The binder covered a mostly helical surface of a DinB-like domain-containing protein from Acidobacteriota. A hydrophobic patch of leucine, isoleucine, phenylalanine and methionine lay beside a stretch of small glycine and alanine residues, with acidic side chains further along.

Target sequence: MQPGDSGRLQAAIALLEKTPKLLETLLEGVSEETFTWKPAPDRWSIAEVLKHLLGIDGVYTARAQRMLIEESPKFEKYDPAAASSETHSLRHSGEDDLVAFVEARGGTVAFLSMLPPSAGQRSAQHAEIGKFTLSEMLHEWANHDLGHLRQIAELFRAREFYLYAGSFQKYSNPKP

The starting design was a 79-residue helical minibinder: METLKEFEKELQELAEMGPENPLPYILGYPKAMQIVNEFSAEVRALEDPELKKKYKKIAEKQRKRLYEILKEYKEKMNQ

Predicted complex (target, then binder):
């Protein structure tokens, strides 16, 4: 067993804490039209990605809680479509979606930051993955954050900057 | 609203916990934060702007209180 597992837990938490700060900075002053713009009917807007991130916070927080209390609990396959449907019946702006995520993640990070380093070794079972640790789940959570940060940046690029770049559009690879 | 009463009760229970018993915060804090976040979402959906403004301030105060309680608990654990 690697003695650095305590440092790995905190490294993952540090990234989770940065995500809302990065999104607030990136999306400052963004219009509702940009928040809700969809590149195609079956592709997510920035607002929909934010709702998805919020849903994931609930799922992973609940899993972390169970892993701290139960011995190796069993988890079912997560369905992103099902999780996102639970809250988007509420009508609110894309700015409200950002606020909701920032608020939820702030609470999540505060909770995770109280955990002792040894908590990273708590384990669980997943139908598709098999055995995993809390540290591993938090690293996947951080990976997931980074993937969606990239997705949001690409939507912002496509909506706000590429269309007005004139002849510089030939340098875009990939094109939006 | 019932969620406000539940939230205040949870805060009181967290404040009364000793710093050496982590189980109430493991079980209680995520639940209390979820209640506040659900209330915040309901407030954002309100159409009456004066009610919305009033309850937004209440939600903000309750979230700040949760953070303060957790910060105090962490400080006591480190003593």
């Amino acid at each position: 067993m690697q003695p650095g597992d305590s440092g790995r837990l905190q490294a993952a938490i540090a990234l989770l804490e940065k995500t809302p700060k990065l999104l607030e900075t990136l999306l400052e002053g963004v219009s509702e039209e940009t928040f809700t713009w969809k590149p195609a009917p079956d592709r997510w807007s920035i607002a929909e990605v934010l709702k998805h991130l919020l849903g994931i916070d609930g799922v992973y927080t609940a899993r972390a809680q169970r892993m701290l209390i139960e011995e190796s609990p069993k988890f079912e396959k997560y369905d992103p479509a099902a999780a996102s449907s639970e809250t988007h019946s509420l009508r609110h702006s894309g700015e409200d979606d950002l606020v909701a995520f920032v608020e939820a993640r702030g609470g999540t990070v505060a909770f995770l930051s109280m955990l002792p380093p040894s908590a990273g070794q708590r384990s669980a079972q997943h139908a598709e993955i098999g055995k995993f640790t809390l540290s591993e789940m938090l690293h996947e959570w951080a990976n997931h954050d980074l993937g969606h940060l990239r997705q949001i940046a690409e939507l912002f690029r496509a909506r706000e900057f590429y269309l007005y770049a004139g002849s510089f559009q030939k340098y875009s690879n990939p094109k939006p | 609203m019932e969620t406000l009463k539940e939230f205040e009760k949870e805060l009181q229970e967290l404040a009364e916990m000793g710093p050496e018993n982590p189980l109430p915060y493991i079980l209680g804090y995520p639940k209390a934060m979820q209640i506040v976040n659900e209330f915040s979402a309901e407030v954002r959906a309100l159409e009456d702007p004066e009610l919305k403004k009033k309850y937004k301030k209440i939600a903000e105060k309750q979230r700040k209180r949760l953070y303060e309680i957790l910060k105090e608990y962490k400080e006591k654990m480190n003593q």

All structures and binding outcomes here were computed, with no experimental measurements behind them.

In the starting model, Y25, I26, L27, Y29 and P30 of binder helix 2 covered the patch around target L68, I69, F111 and M114. Binder helix 3 added Y67, which hydrogen-bonded to the target backbone, and L70, Y73 and K74, which gathered around target M114. Binder R44 and R63 formed salt bridges with target E103. Each mutant was made from the best design so far, called the current lead.

## Mutant 1: Y29->F, R44->N, Y67->L

With Y29->F, R44->N and Y67->L, interaction with the target was predicted to be strongly disfavoured relative to the starting design. Binder Y29 had rested on target F111, binder R44 had paired with target E103, and binder Y67 had hydrogen-bonded to the backbone of target G106 and G107. The mutant could not be placed reliably, perhaps because asparagine lacks the charge and leucine the hydroxyl that those polar contacts used.

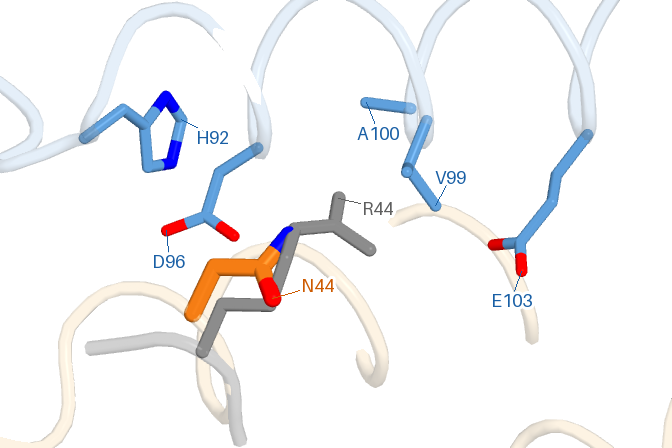
Binder R44->N near target D96, A100 and E103, with the old side chain gray, the new one orange and target residues blue. Only one of the repeated predictions is pictured each time, with dashes for its possible hydrogen bonds; the discussion ignores those that don't recur across predictions.

## Mutant 2: Y29->F, R44->E

The binder was changed by Y29->F and R44->E, and a severe impairment of predicted binding followed. No dependable pose emerged. Phenylalanine preserved the ring that had met target F111, whereas glutamate reversed a charge beside target D96 and E103. Repulsion was thus the likelier cause, although neither change was tested alone.

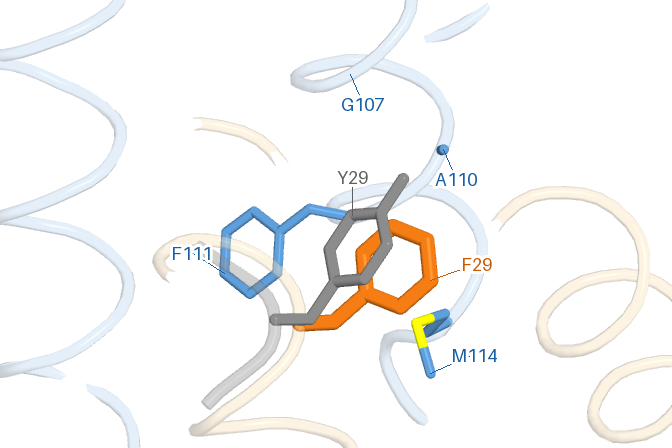
Binder Y29->F near target A110, F111 and M114.

## Mutant 3: I26->T, L70->Y

When I26->T and L70->Y were introduced into the current lead, modelled binding was greatly weakened. Binder I26 had lain against target L68 and I69, and binder L70 against target A110 and M114. Threonine offers less hydrophobic surface and tyrosine may have been too bulky, but the mutant's position was too uncertain to check either idea.

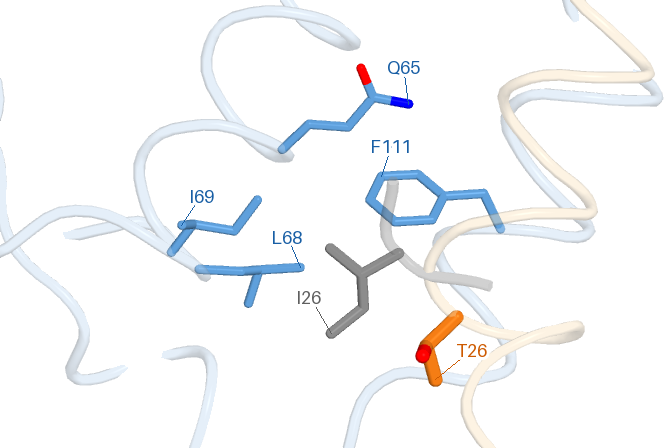
Binder I26->T near target Q65, L68 and I69.

## Mutant 4: Y29->E, L70->S

Once the binder acquired Y29->E and L70->S, the complex was expected to be far less stable. The changes put a charged group where a ring had met target F111, and a small polar one where leucine had met target A110 and M114. No convincing arrangement was found, possibly because burying a carboxylate against a hydrophobic patch is costly.

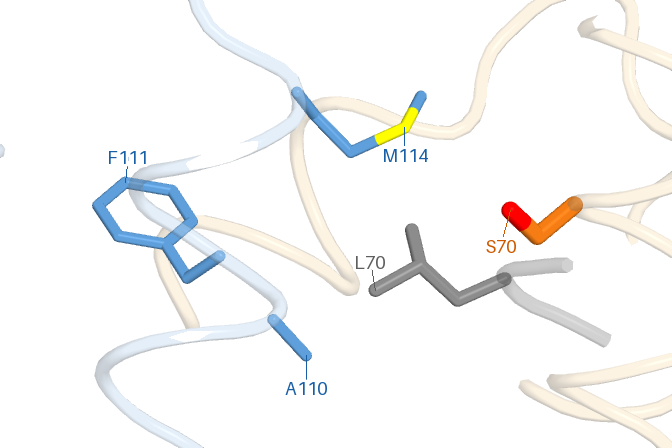
Binder L70->S, laid onto the earlier design's pose, near target A110, F111 and M114.

## Mutant 5: I26->V, Y67->H

I26->V and Y67->H sharply weakened predicted binding. Valine shortened the side chain that had reached target L68 and I69, and histidine may have been too short to reproduce tyrosine's hydrogen bonding to the target backbone. With no trustworthy model of the complex, either change could have been responsible.

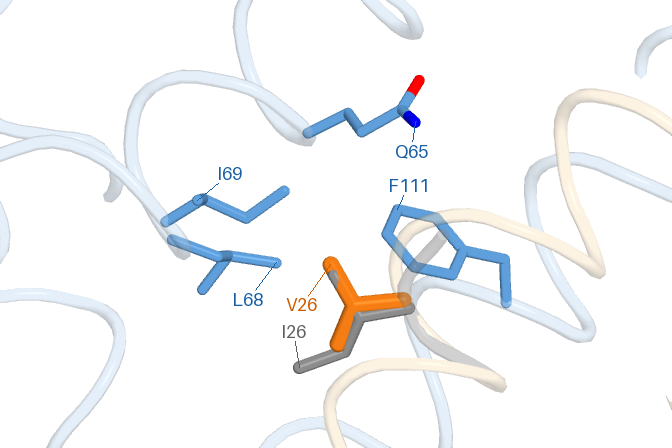
Binder I26->V near target Q65, L68 and I69.

## Mutant 6: R63->E, L70->V, K74->E

The binder with R63->E, L70->V and K74->E was predicted to underperform the current lead by a wide margin. All three changes lay in helix 3, where R63 had paired with target E103 while L70 and K74 touched target M114. The mutant had no well-defined pose, and facing one glutamate with another plausibly contributed. The starting design remained the current lead.

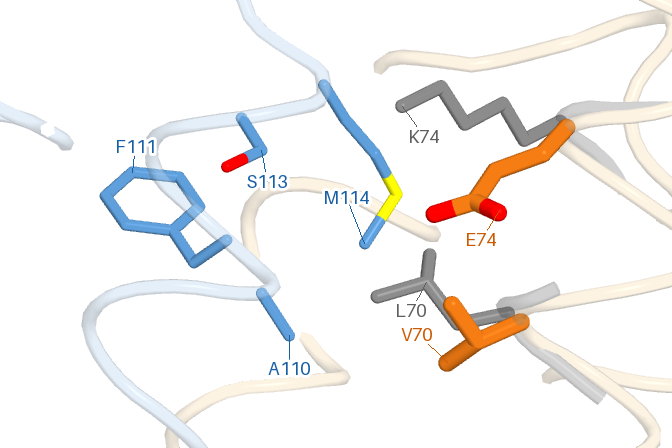
Binder L70->V and K74->E near target A110, S113 and M114.

## Mutant 7: I26->L, Q34->E, L70->Q

With I26->L, Q34->E and L70->Q, interaction with the target was predicted to be strongly favoured. Binder I26 had touched target L68 and I69, with a backbone hydrogen bond to target Q65. The new leucine instead nestled among target L68, F111, M114 and L115. Binder Q70 kept the contacts with target A110 and M114, and binder position 34 made no lasting contact before or after.

Elsewhere, binder L27 gained packing against target Q65, and binder Y29 against target A110 and M114. Binder Y67 lost its hydrogen bond to target G107, and binder K74 left target M114. A better fit of leucine to the hydrophobic patch was a reasonable explanation, though it was not isolated. All three changes were carried forward in the current lead.

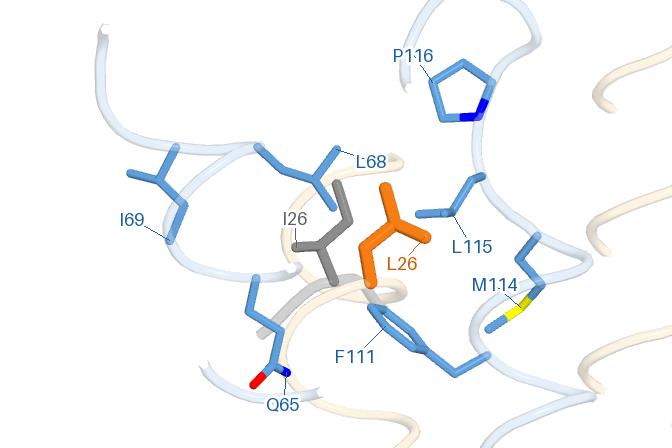
Binder I26->L near target L68, I69, F111, M114 and L115.

## Mutant 8: L23->I, R63->I

The changes L23->I and R63->I were followed by a large loss of computed binding. In the current lead, L23 of helix 2 leaned on target I69, and binder R63 paired with target E103. The mutant could not be docked with confidence. Removing the salt bridge seemed a bigger disturbance than swapping leucine for its isomer, but both may have mattered.

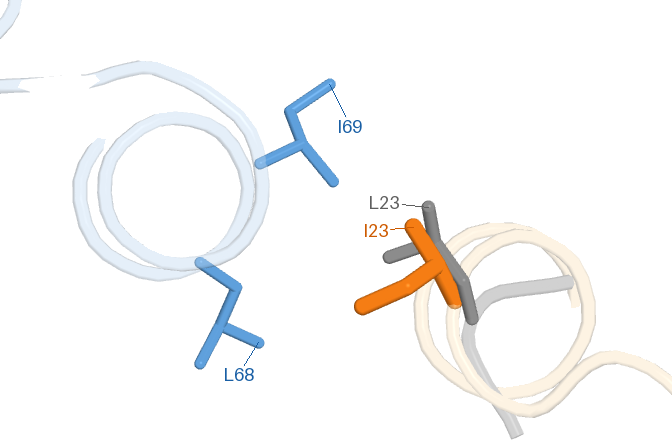
Binder L23->I near target L68 and I69.

## Mutant 9: L27->Y, Y67->S

When L27->Y and Y67->S entered the current lead, predicted binding became much weaker. Binder Y27 still lay on target Q65 and I69, but without the backbone hydrogen bond to Q65. Binder S67 no longer engaged the target, whereas tyrosine had reached target G106 and A110.

Binder L26 also lost target M114, and binder P30 lost target T61. New packing of binder Y25 on target M114 and a hydrogen bond from binder Q70 to the backbone of target A110 apparently did not compensate.

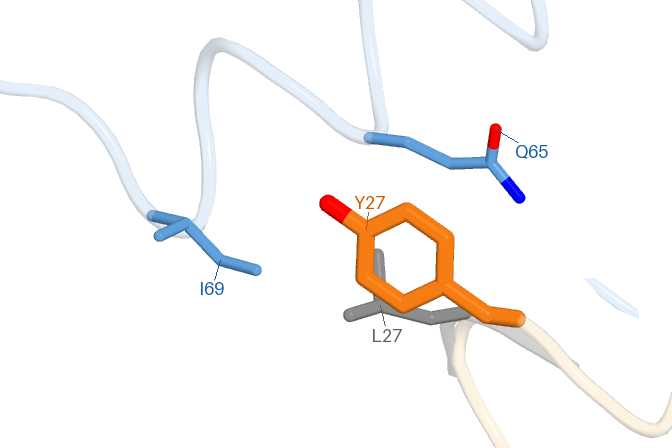
Binder L27->Y near target Q65 and I69.

## Mutant 10: L26->K, N37->A

After the binder took on L26->K and N37->A, the modelled complex was far less stable. Lysine brought a charge to the position surrounded by target L68, F111, M114 and L115. Alanine removed the helix 2 amide that had hydrogen-bonded to the backbone of target E103. Either could explain why no reliable pose was obtained.

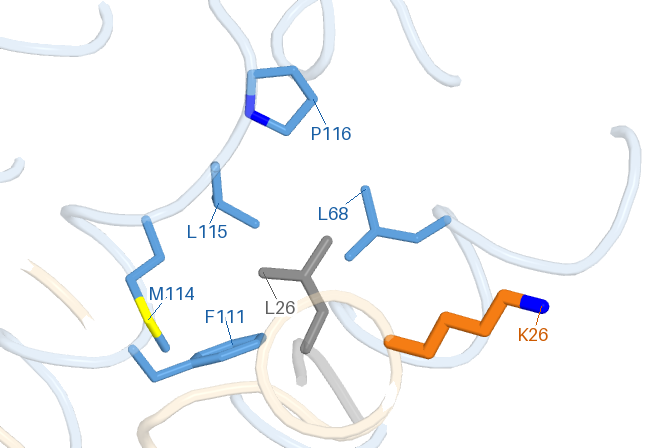
Binder L26->K, laid onto the earlier design's pose, near target L68, F111, M114 and L115.

## Mutant 11: L26->Y, Q70->G

L26->Y and Q70->G left predicted binding essentially unchanged. Binder Y26 kept target L68 and L115, gave up target F111 and M114, and made a backbone hydrogen bond to target Q65, which binder L27 no longer contacted. Binder G70 only grazed target M114, while binder Y25 gained contact with that methionine. Gains and losses may have cancelled, and a side chain at binder position 70 appeared dispensable in this setting. Neither change was kept.

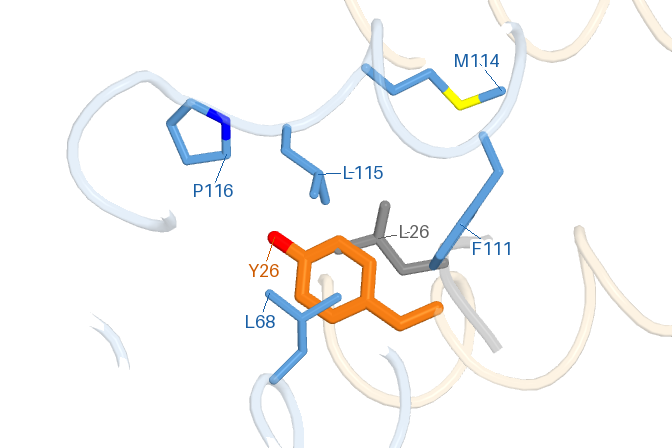
Binder L26->Y near target L68, F111, M114 and L115.

## Mutant 12: E38->A, Q70->Y

The binder with E38->A and Q70->Y fell far short of the current lead in predicted binding. Its placement was unresolved. Binder E38, in helix 2, had made no regular contact with the target, so suspicion fell on the tyrosine, whose ring may have crowded target A110 and M114. Mutant 3 had fared similarly with tyrosine there.

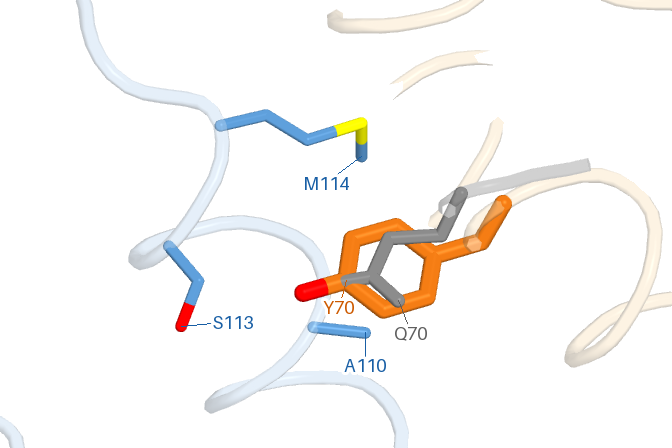
Binder Q70->Y near target A110, S113 and M114.

## Mutant 13: L27->D, P30->I, Y67->W

With L27->D, P30->I and Y67->W, the computed interaction was heavily disfavoured. The binder shifted, and its L26 lost target L68. Binder D27 merely brushed target Q65, where leucine had covered both Q65 and I69, and binder W67 kept none of tyrosine's contacts. Binder I30 stayed on target F111 and traded target T61 for Q65. The losses at binder positions 27 and 67 looked the more likely cause.

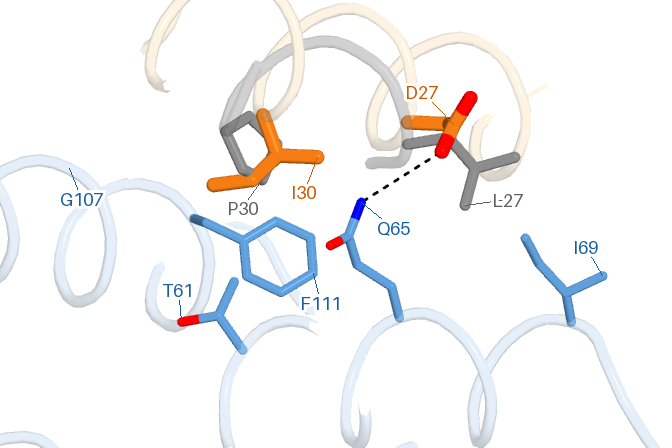
Binder P30->I and L27->D near target T61, Q65, I69 and F111.

## Mutant 14: N37->R, R63->Y, Q70->F

The binder received N37->R, R63->Y and Q70->F, and the predicted result was a major impairment. Binder N37 and R63 had both made polar contacts with target E103, and phenylalanine again put a ring beside target A110 and M114. Disrupted polar pairing and crowding were both possible, but no credible pose was available to distinguish them.

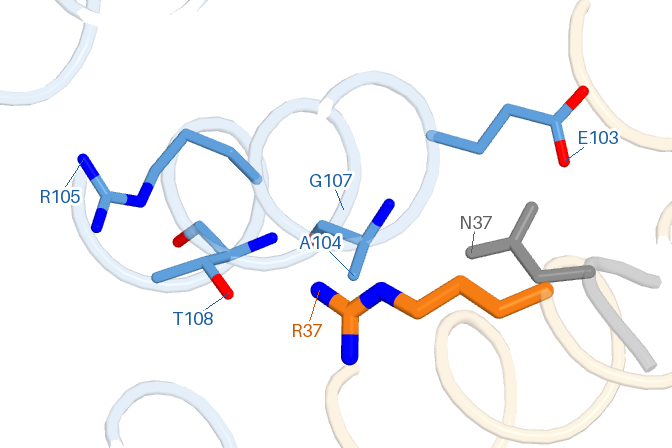
Binder N37->R, laid onto the earlier design's pose, near target E103, A104 and G107.

## Mutant 15: E38->L, S40->N, R63->H

When E38->L, S40->N and R63->H were made in the current lead, expected binding dropped steeply. In helix 2, E38 had held no stable contact and S40 had only skimmed target E103. The mutant's pose was uncertain, but histidine, shorter than arginine and mostly neutral, probably could not maintain the salt bridge to that glutamate.

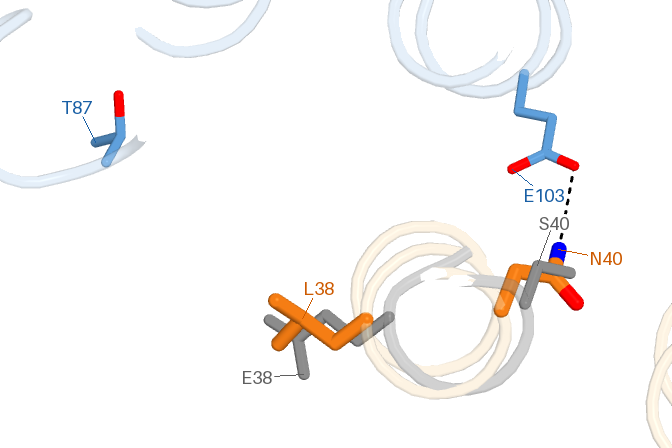
Binder S40->N and E38->L with target T87 and E103.

## Mutant 16: K5->E, P30->L

Once the binder acquired K5->E and P30->L, the complex was predicted to be more stable. Binder L30 kept proline's contacts with target T61 and F111 and added target Q65. Binder position 5, in helix 1, stayed out of the interface. Binder L23, L27 and R44 gained packing on target L68, F111 and D96, respectively. In exchange, binder L26 left target L68, binder L27 lost its backbone hydrogen bond to target Q65, and binder Y67 stopped packing against target G106.

Leucine may have filled the space better and suited the helix more than proline. Isoleucine's result in mutant 13 did not contradict this, since other interface changes accompanied it. Both changes were carried forward, with their separate effects unknown.

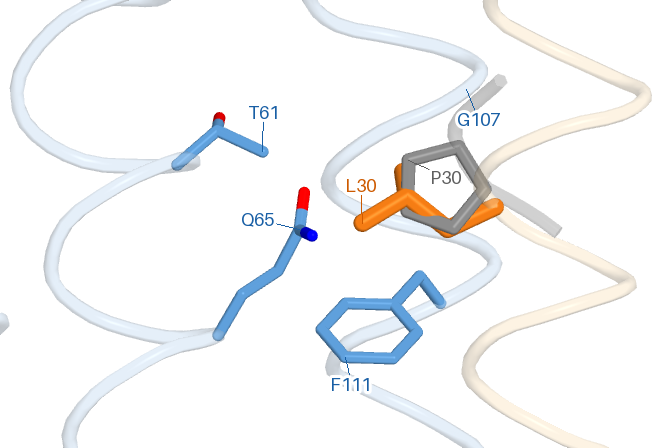
Binder P30->L near target T61, Q65 and F111.

## Mutant 17: M33->W, P49->E

M33->W and P49->E strengthened predicted binding. In helix 2, binder M33 had rested on target G107, and tryptophan extended that contact to target A110. Such small residues leave a shallow surface that a flat ring could plausibly cover well. Binder position 49 had no persistent target contact either way, though replacing proline might have affected helix 3.

Binder L23, Y29 and K74 gained target I69, F111 and S113, respectively. Binder L26 lost target L115, binder L27 lost target F111, and binder Y67 lost its hydrogen bond to target G106. Both changes were kept.

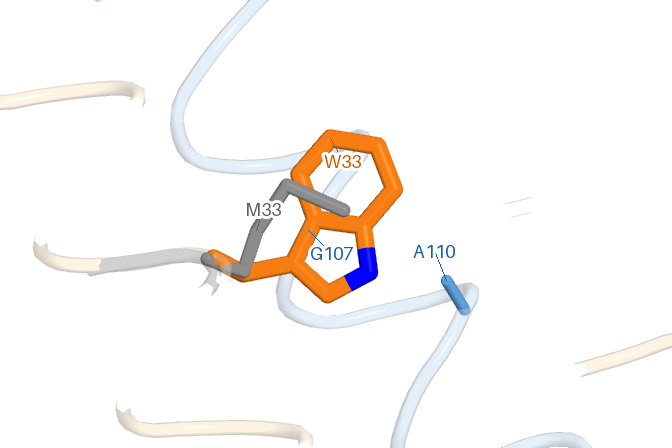
Binder M33->W near target G107 and A110.

## The resulting design

Mutant 17 was the best design overall and was predicted to bind far better than the start, with a confidently modelled interface. It carried K5->E, I26->L, P30->L, M33->W, Q34->E, P49->E and L70->Q.

Final sequence: METLEEFEKELQELAEMGPENPLPYLLGYLKAWEIVNEFSAEVRALEDEELKKKYKKIAEKQRKRLYEIQKEYKEKMNQ

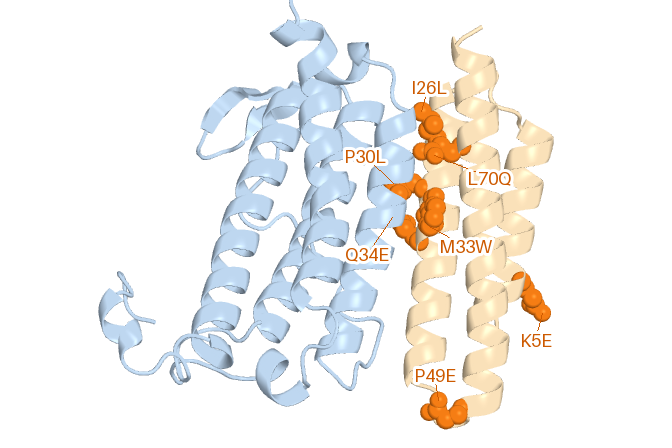
The whole final complex, with the target pale blue, the binder pale orange and side chains that differ from the start shown as orange spheres.

## What this target wanted from a binder

Every mutant combined changes, so preferences at single positions remained inferences. The predictions favoured a broad hydrophobic face on binder helix 2. Leucines at 23, 26, 27 and 30, together with Y29, covered target T61, Q65, L68, I69, F111 and M114, while binder W33 lay over target G107 and A110. Around target E103, they favoured long, positive side chains at binder positions 44 and 63, supported by a hydrogen-bonding amide at 37. In helix 3, binder Q70 combined packing with a hydrogen bond to the backbone of target A110, and binder Y73 and K74 met target M114 and S113.

The predictions disfavoured mutants that replaced either arginine, put a charge at binder position 26, 27 or 29, shrank position 26 to valine or threonine, or placed an aromatic ring at 70. Tyrosine at 26 together with glycine at 70 was tolerated. Every mutant that replaced binder Y67 also fared far worse, so the predictions favoured keeping it, although the final contacts did not explain why.